The target is a STAS/SEC14 domain-containing protein from Cytophagales: MIYNNYYKFSYKPEINRLYIAIKGFWRTKEDVSGYVEDLGKILLLTEKNFTLLTDLREMKTSPKEIEEIHLAAQKELLKFGLRQTAEVVESSLVQSQTHRYSKNSEMPLEQFDSIEKAEAFLDEIALNITVV

The starting design is a 67-residue minibinder: SREERIAEAQRQLRELAEAVLNGEIDDEEAERVLKRLTAFLIENDALDDELIEAVSEAIIKLRREAQ

Co-folded model of the target and the binder:
């Protein structure tokens, strides 16, 4: 588990699932300068075809300059073999913002209004992976 | 000692990551060992930026070649 006032990373090895929670208002790149580095550390513990749950319920909308950080993170996730992302969002403004980020990176993503629905979706995706 | 185990884990991790990057090792056991050593070093706050970079490149290479 890696966390601070702006984000939290955790990983459940038994189901190969990465968890990211976005917190607070990301005002400048300096606020979150360690985000991609910390993601890189936890990615070392994943296996190929990991699933991702991103909890955006506490996320605020961000300035344009923050987009580069999200794109860099998405590229790293894809490099490590991300299979599928489920995002949990409550705000329509945040939903639109994160949807644009995911579309630009071609990240496989579905959005949900609860953690339970996101977990159930990812559980179903993970069952399809085990055929290999 | 704990310090000796940490130093040995760092050495083994560096050597294995380099072997993967050089194409000398490319099997599933290599990734399992990389992750086991990495987990140990993370628990002991002993994984530096140079090792992170090397291990990341090695893991990405292994996963790209595994189909």
């Amino acid at each position: 588990m890696i966390y601070n006032n702006y984000y939290k990373f955790s990983y459940k090895p038994e189901i190969n699932r990465l968890y990211i929670a976005i917190k607070g208002f990301w005002r400048t790149k300096e606020d979150v300068s360690g985000y991609v580095e910390d993601l890189g550390k936890i990615l070392l513990l994943t296996e190929k075809n990991f699933t991702l749950l991103t909890d955006l319920r506490e996320m605020k909308t961000s300035p344009k300059e923050i987009e580069e950080i999200h794109l860099a993170a998405q590229k790293e996730l894809l490099k490590f073999g991300l299979r599928q992302t489920a995002e949990v969002v409550e705000s329509s403004l945040v939903q639109s913002q994160t949807h644009r980020y995911s579309k630009n990176s071609e990240m496989p993503l579905e959005q949900f209004d609860s953690i339970e629905k996101a977990e159930a979706f990812l559980d179903e995706i993970a069952l399809n992976i085990t055929v290999v | 000692s704990r310090e000796e185990r940490i130093a040995e884990a760092q050495r083994q991790l560096r050597e294995l990551a380099e072997a993967v990057l050089n194409g000398e090792i490319d099997d599933e056991e290599a990734e399992r060992v990389l992750k086991r050593l990495t987990a140990f070093l993370i628990e002991n706050d002993a994984l530096d930026d140079e090792l992170i970079e090397a291990v990341s490149e090695a893991i990405i290479k292994l996963r790209r070649e595994a189909q």

The site centres on a target helix carrying Glu37, Gly40, Lys41, Leu44 and Leu45. It extends into the following loop, Thr46 to Lys48, and across to Lys79 and Phe80 on another helix. The leucines and the phenylalanine offer a hydrophobic surface among charged side chains, and the binder meets it with its second and third helices. All structures and binding outcomes here are computed; none has been measured.

The first trial is Ile42Val, in the binder's second helix, where the isoleucine only grazes target Lys41 and Leu45. The predicted verdict is an equivalent binder, so the starting design remains the running best. Valine keeps no steady contact with the target, and presumably there was little to lose.

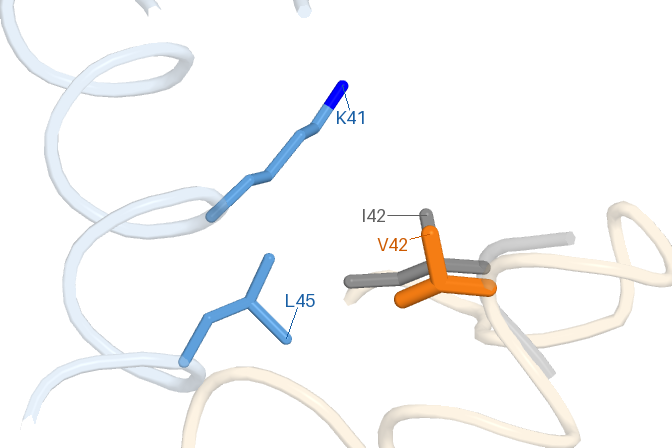
Ile42Val beside target Lys41 and Leu45, with the old side chain in gray, the new one in orange and target residues in blue. Dashes in these pictures mark polar contacts in a single prediction; the text follows the consensus of the predictions, so the two can differ.

Next comes Lys35Arg, in the same helix. The lysine rests on target Leu45, hydrogen-bonds to the Thr46 backbone and forms a salt bridge with Glu47. With this mutation the modelled complex seems more tightly bound, and it becomes the running best. Arginine gives up the backbone bond but keeps the other contacts and also lies against target Glu47. Its broad, flat guanidinium group may suit that glutamate better.

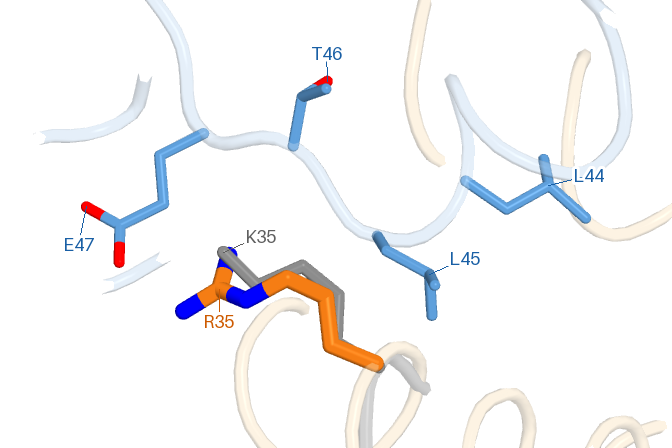
Lys35Arg with target Leu44, Leu45, Thr46 and Glu47.

Thr38Ala, Ile42Val and Leu47Ile arrive together. In the running best, binder Thr38 sits on target Leu44 and Leu45, and binder Ile42 on target Leu45, while Leu47, in the loop after the binder's second helix, just brushes target Leu44. The thing to know about this set is that it strengthens the predicted interaction, so all three are carried forward. Ala38 keeps target Leu44, Val42 meets target Lys41 and Leu45, and Ile47 remains marginal. Binder Ala39 takes over from Arg35 on target Leu45, and binder Ser56 settles on target Phe80. Smaller side chains may let the helix seat better, though no single mutation can take the credit.

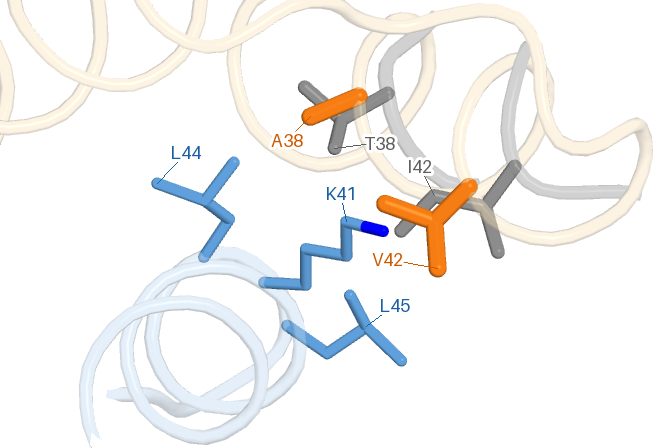
Ile42Val and Thr38Ala with target Lys41, Leu44 and Leu45.

Arg35Lys restores the original residue where the arginine lies against target Glu47 and pairs with its charge. Once it is introduced, the design is predicted to be a far weaker binder, and Arg35 stays. Lysine keeps the salt bridge and regains the bond to the target Thr46 backbone, but binder Ala39 leaves target Leu45, and binder Glu31 comes close to the like charge of target Glu47. Both comparisons suggest that arginine's shape matters beyond its charge.

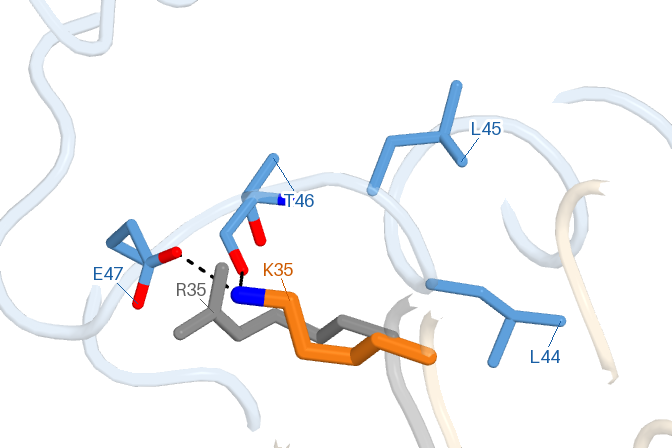
Arg35Lys with target Leu44, Leu45, Thr46 and Glu47.

Ala39Ile enlarges a second-helix residue that touches target Leu45. The computed verdict is a badly impaired binder. Isoleucine still touches that leucine, and binder Arg35 gains hydrogen bonds to the target backbone at Leu45 and Thr46. However, binder Ile59 loses target Leu44 and binder Gln67 loses target Lys48, as though the added bulk levers the third helix out of place.

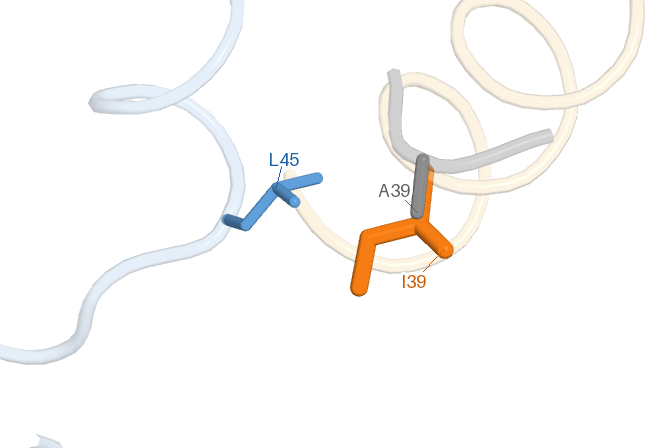
Ala39Ile beside target Leu45.

Ala39Val makes a smaller addition at the same contact with target Leu45. With valine, the predicted complex seems much more loosely bound, so alanine is retained. The leucine contact persists and binder Arg35 joins it, which does not explain the loss. Valine and isoleucine are both larger than alanine and both β-branched, so crowding or a poorer fit to the helix could be responsible.

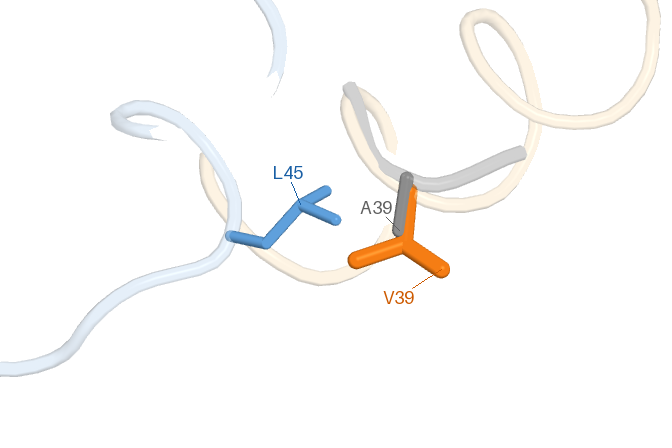
Ala39Val beside target Leu45.

In the binder's third helix, Val55Ala trims a side chain that rests on target Leu44. The point about this mutation is that it strengthens the computed interaction, giving a new running best. Alanine still reaches the leucine, while binder Ile47 now meets target Lys41 and binder Ile52 meets target Gly40. A lone methyl probably allows a closer approach, and alanine also favors helical structure.

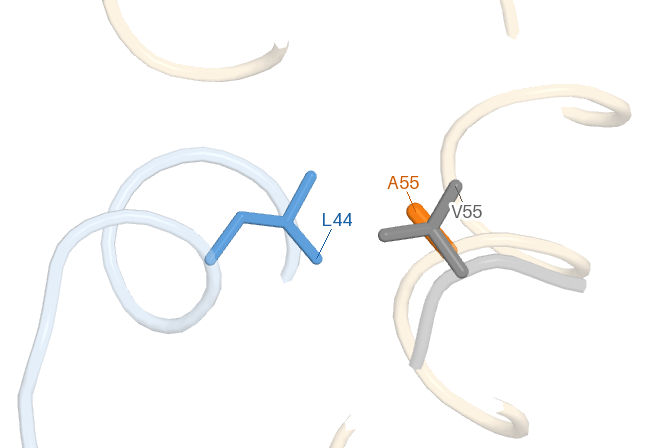
Val55Ala beside target Leu44.

The next trial combines Arg35Thr, Ile47Leu and Gln67Glu. The arginine lies against target Glu47, the isoleucine against target Lys41, and the terminal glutamine hardly reaches target Lys48. Once these are introduced, the design is expected to bind far more weakly, and none is kept. It cannot be placed reliably on the target, so there are no new contacts to read. Losing Arg35 is a plausible cause, but the mutations cannot be separated.

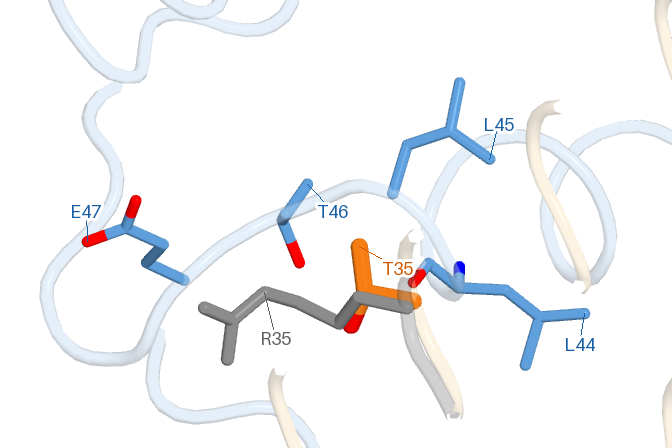
Arg35Thr, superposed on the earlier design's pose, with target Leu44, Leu45, Thr46 and Glu47.

Arg35Leu, Ala55His and Arg63Tyr follow. Arg35 touches target Glu47, and Ala55 target Leu44. Arg63, in the binder's third helix, hydrogen-bonds to target Thr46 and to the backbone of Thr46 and Phe80, lies against Glu47, Lys48 and Phe80, and has a backbone hydrogen bond with Lys48. The predicted verdict is a severely impaired binder. No dependable binding geometry emerges. Tyrosine is unlikely to reproduce the arginine's network, though either of the other mutations could also contribute.

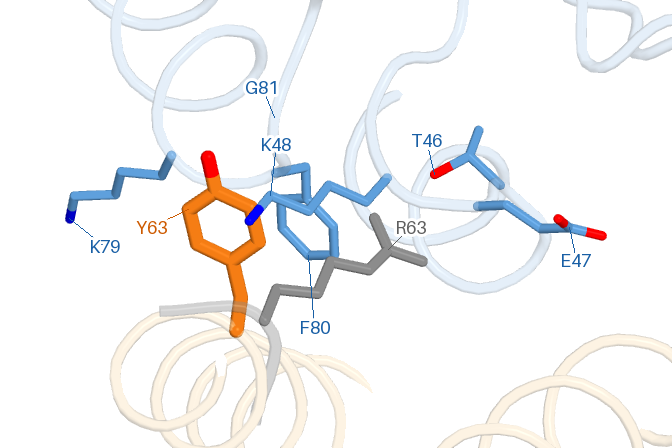
Arg63Tyr, superposed on the earlier design's pose, with target Thr46, Glu47, Lys48 and Phe80.

Val42Ser, Asp49Glu and Ala55Phe change residues that sit, respectively, on target Lys41, near the like charge of target Glu37, and on target Leu44. With all three, the modelled complex seems far more loosely bound, and its arrangement is uncertain. A phenyl ring may not fit where trimming helped, but the set also removes a nonpolar side chain and lengthens an acidic one, so the blame cannot be assigned.

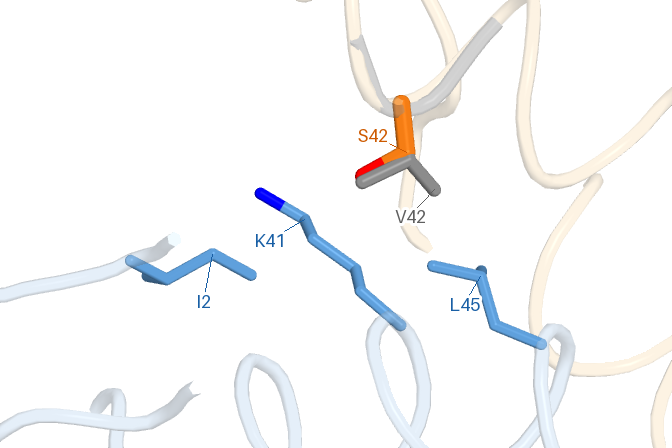
Val42Ser, superposed on the earlier design's pose, with target Ile2, Lys41 and Leu45.

Another combination is Arg35Leu, Ile60Thr and Arg63Asn. It replaces both arginines facing the target loop, along with a third-helix isoleucine that leans on target Lys79 and Phe80. What matters here is that the predicted interaction weakens greatly, leaving the running best unchanged. The binder has no trustworthy position, perhaps because hydrogen bonding and hydrophobic cover around target Phe80 are disturbed at once.

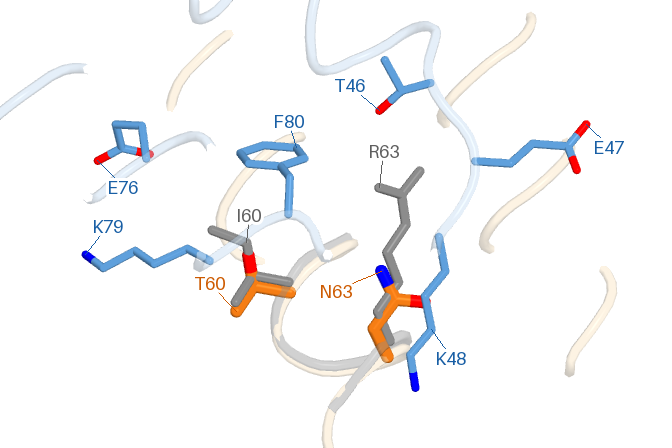
Arg63Asn and Ile60Thr, superposed on the earlier design's pose, with target Thr46, Glu47, Lys48, Lys79 and Phe80.

Ile59Lys changes a third-helix residue that spans target Leu44 and Phe80. Once lysine is introduced, the design becomes a much weaker binder in the prediction. The new side chain retains both contacts and hydrogen-bonds to the target backbone at Leu44 and Thr46, yet binder Arg63 loses its packing on target Phe80 and its backbone bond with Lys48. Those losses, and the cost of a charge in hydrophobic surroundings, probably outweigh the new bonds.

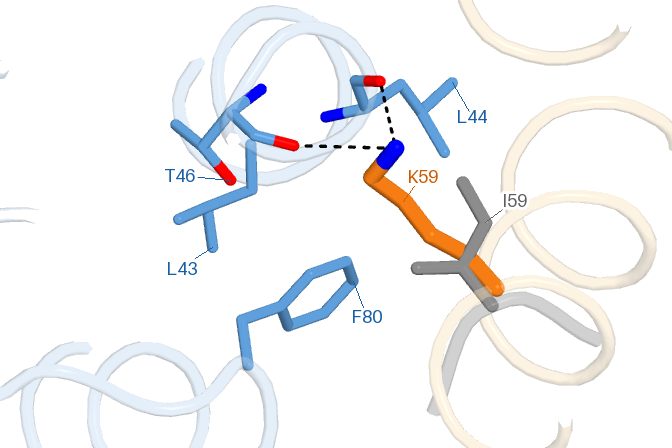
Ile59Lys with target Leu43, Leu44, Thr46 and Phe80.

Asp49Ser lies early in the binder's third helix, where the aspartate is close to target Glu37. The computed verdict is an improved binder, and this becomes the running best. Serine only skims the glutamate, while binder Ile52 now rests against it. The likely gain is relief of repulsion between carboxylates, which the earlier glutamate at this position would not have provided.

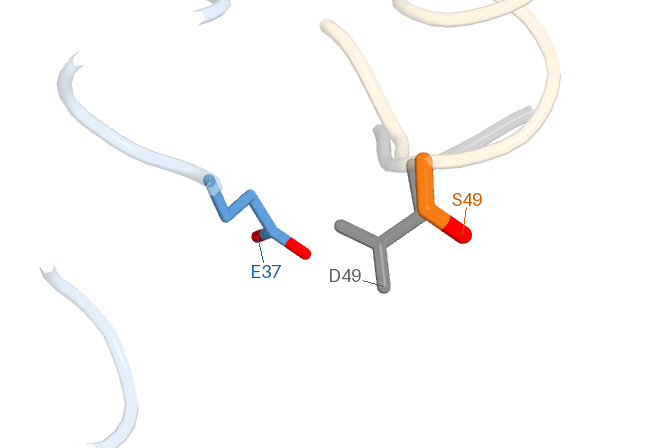
Asp49Ser beside target Glu37.

Ile59Tyr returns to the isoleucine on target Leu44 and Phe80. With tyrosine, the predicted complex seems much more loosely bound, and Ile59 stays. Both contacts survive, a hydrogen bond forms to the target Leu44 backbone, and binder Arg35 picks up target Leu45, so the contacts alone do not explain it. As with lysine, a longer, more polar side chain may fit this space poorly.

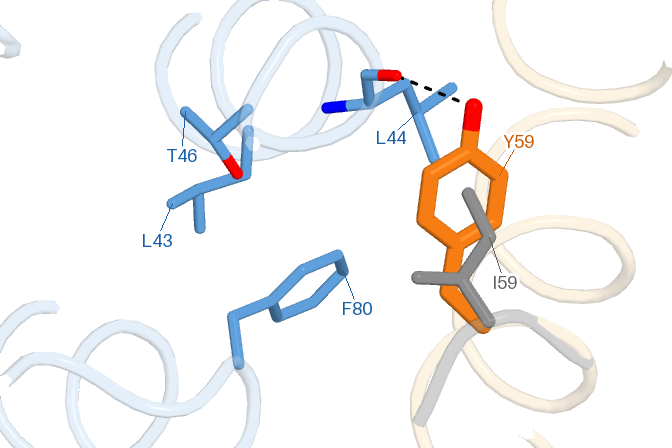
Ile59Tyr with target Leu43, Leu44, Thr46 and Phe80.

Ser56Tyr alters a third-helix serine that lies against target Phe80. The thing to know is that it sharply weakens the modelled interaction. An aromatic partner for phenylalanine sounds attractive, but no reliable complex is predicted. If serine is already close enough to touch the ring, there is probably no room for tyrosine.

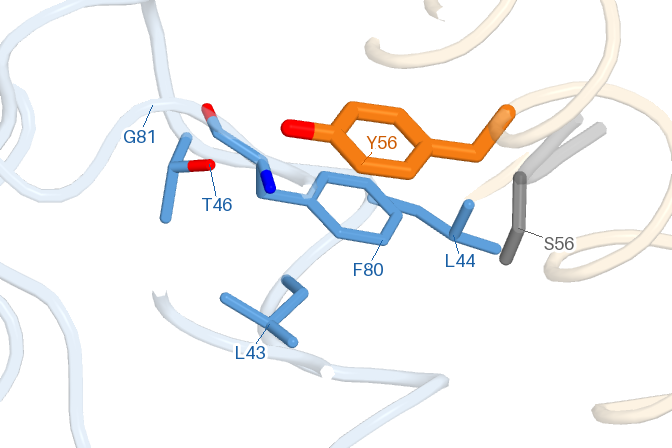
Ser56Tyr, superposed on the earlier design's pose, with target Leu43, Leu44, Thr46 and Phe80.

Arg63Met changes only the arginine that bonds to target Thr46, Lys48 and Phe80. Once methionine is in place, the design is expected to be a far weaker binder, and its placement is unresolved. Methionine offers a long, flexible side chain without charge or hydrogen-bond donors, which suggests that the guanidinium group is what this site needs.

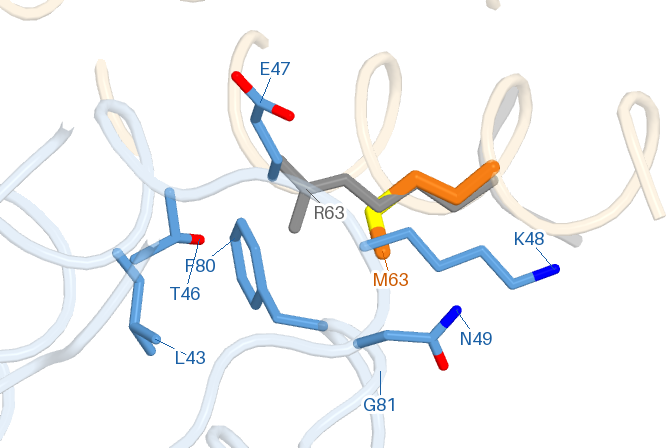
Arg63Met, superposed on the earlier design's pose, with target Thr46, Glu47, Lys48 and Phe80.

Arg63Asn, now on its own, puts a short polar residue into the same network between the target's loop and Phe80. The predicted verdict is a greatly impaired binder. Asparagine touches and hydrogen-bonds to target Lys48 alone, and binder Arg35 takes over the bonds to target Thr46 and Phe80. Binder Ile47, Ile52 and Ala55 lose target Lys41, Glu37 and Leu44, respectively. The binder appears to shift, filling the vacant arginine site at the expense of packing along the target helix.

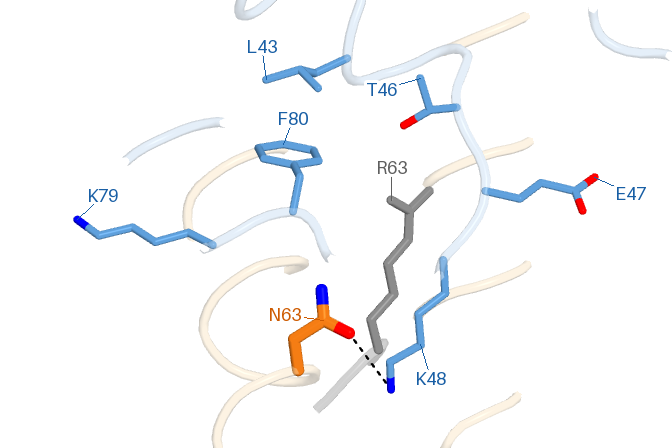
Arg63Asn with target Thr46, Glu47, Lys48 and Phe80.

Ile52Asn replaces a third-helix side chain lying across target Glu37, Gly40 and Lys41. With it, the modelled complex seems about as tightly bound, so the running best keeps isoleucine. Asparagine holds on to target Lys41 and bonds to the Glu37 backbone. Binder Ser49 also bonds to that glutamate and binder Val42 reaches target Ile2, while binder Ile47 loses target Lys41. At this polar edge, hydrogen bonds apparently can stand in for packing.

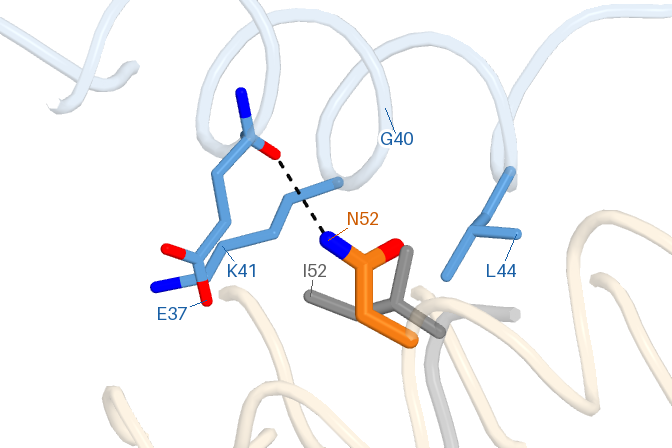
Ile52Asn with target Glu37, Gly40, Lys41 and Leu44.

Arg63Ile puts a branched hydrocarbon where the arginine engages target Thr46 to Lys48 and Phe80. The upshot is a much weaker predicted interaction, and the mutation is dropped. No convincing bound arrangement is found, presumably because isoleucine has neither the reach nor the hydrogen-bond donors of arginine.

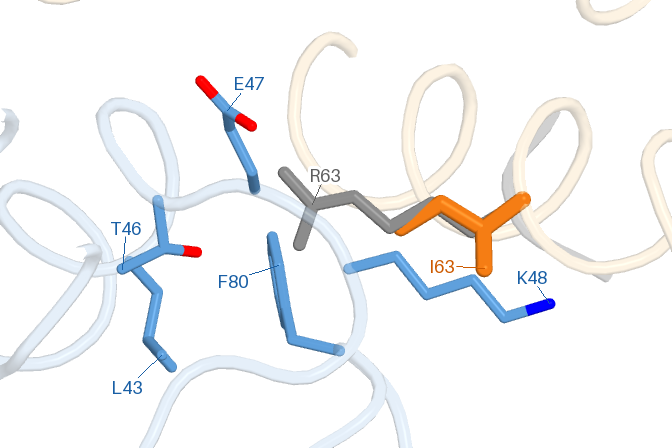
Arg63Ile, superposed on the earlier design's pose, with target Thr46, Glu47, Lys48 and Phe80.

The best design overall carries Lys35Arg, Thr38Ala, Ile42Val, Leu47Ile, Asp49Ser and Val55Ala. It has a confidently modelled interface and is predicted to bind far better than the start. Its sequence is: SREERIAEAQRQLRELAEAVLNGEIDDEEAERVLRRLAAFLVENDAIDSELIEAASEAIIKLRREAQ

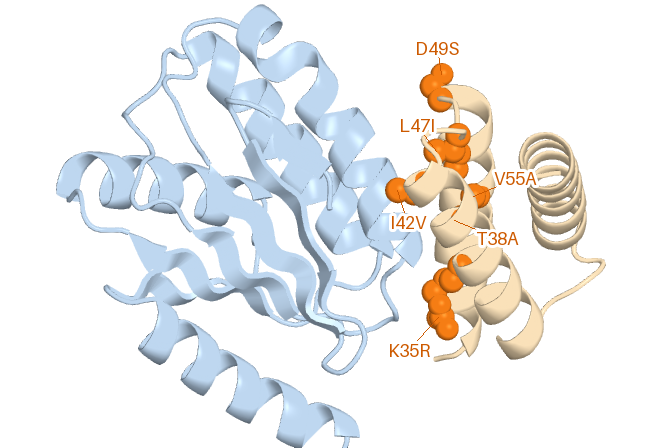
The whole final complex, with the target in pale blue, the binder in pale orange and the side chains that differ from the start as orange spheres.

For this target, the predictions favor arginines facing the Thr46 to Lys48 loop. Binder Arg63 ties that loop to target Phe80 through hydrogen bonds, and methionine, asparagine and isoleucine are all poor substitutes. Binder Arg35 lies against target Glu47, where even lysine does less well. The hydrophobic centre is covered by binder Ile59 on target Leu44 and Phe80, with binder Ile60 alongside on target Lys79 and Phe80, although Ile60 is never tested alone.

Around that centre, the predictions favor small binder side chains: alanine at 39 and 55 against the target's leucines, and serine rather than tyrosine at 56. Binder Ala38, Val42 and Ile47 are supported only as a group. Near target Glu37, neutral serine is preferred to aspartate at binder position 49, while position 52 accepts isoleucine or asparagine. The things to avoid are losing either arginine, adding bulk where the helices meet closely, leaving an acid beside target Glu37, and putting a long polar side chain at binder position 59, even when it brings new hydrogen bonds.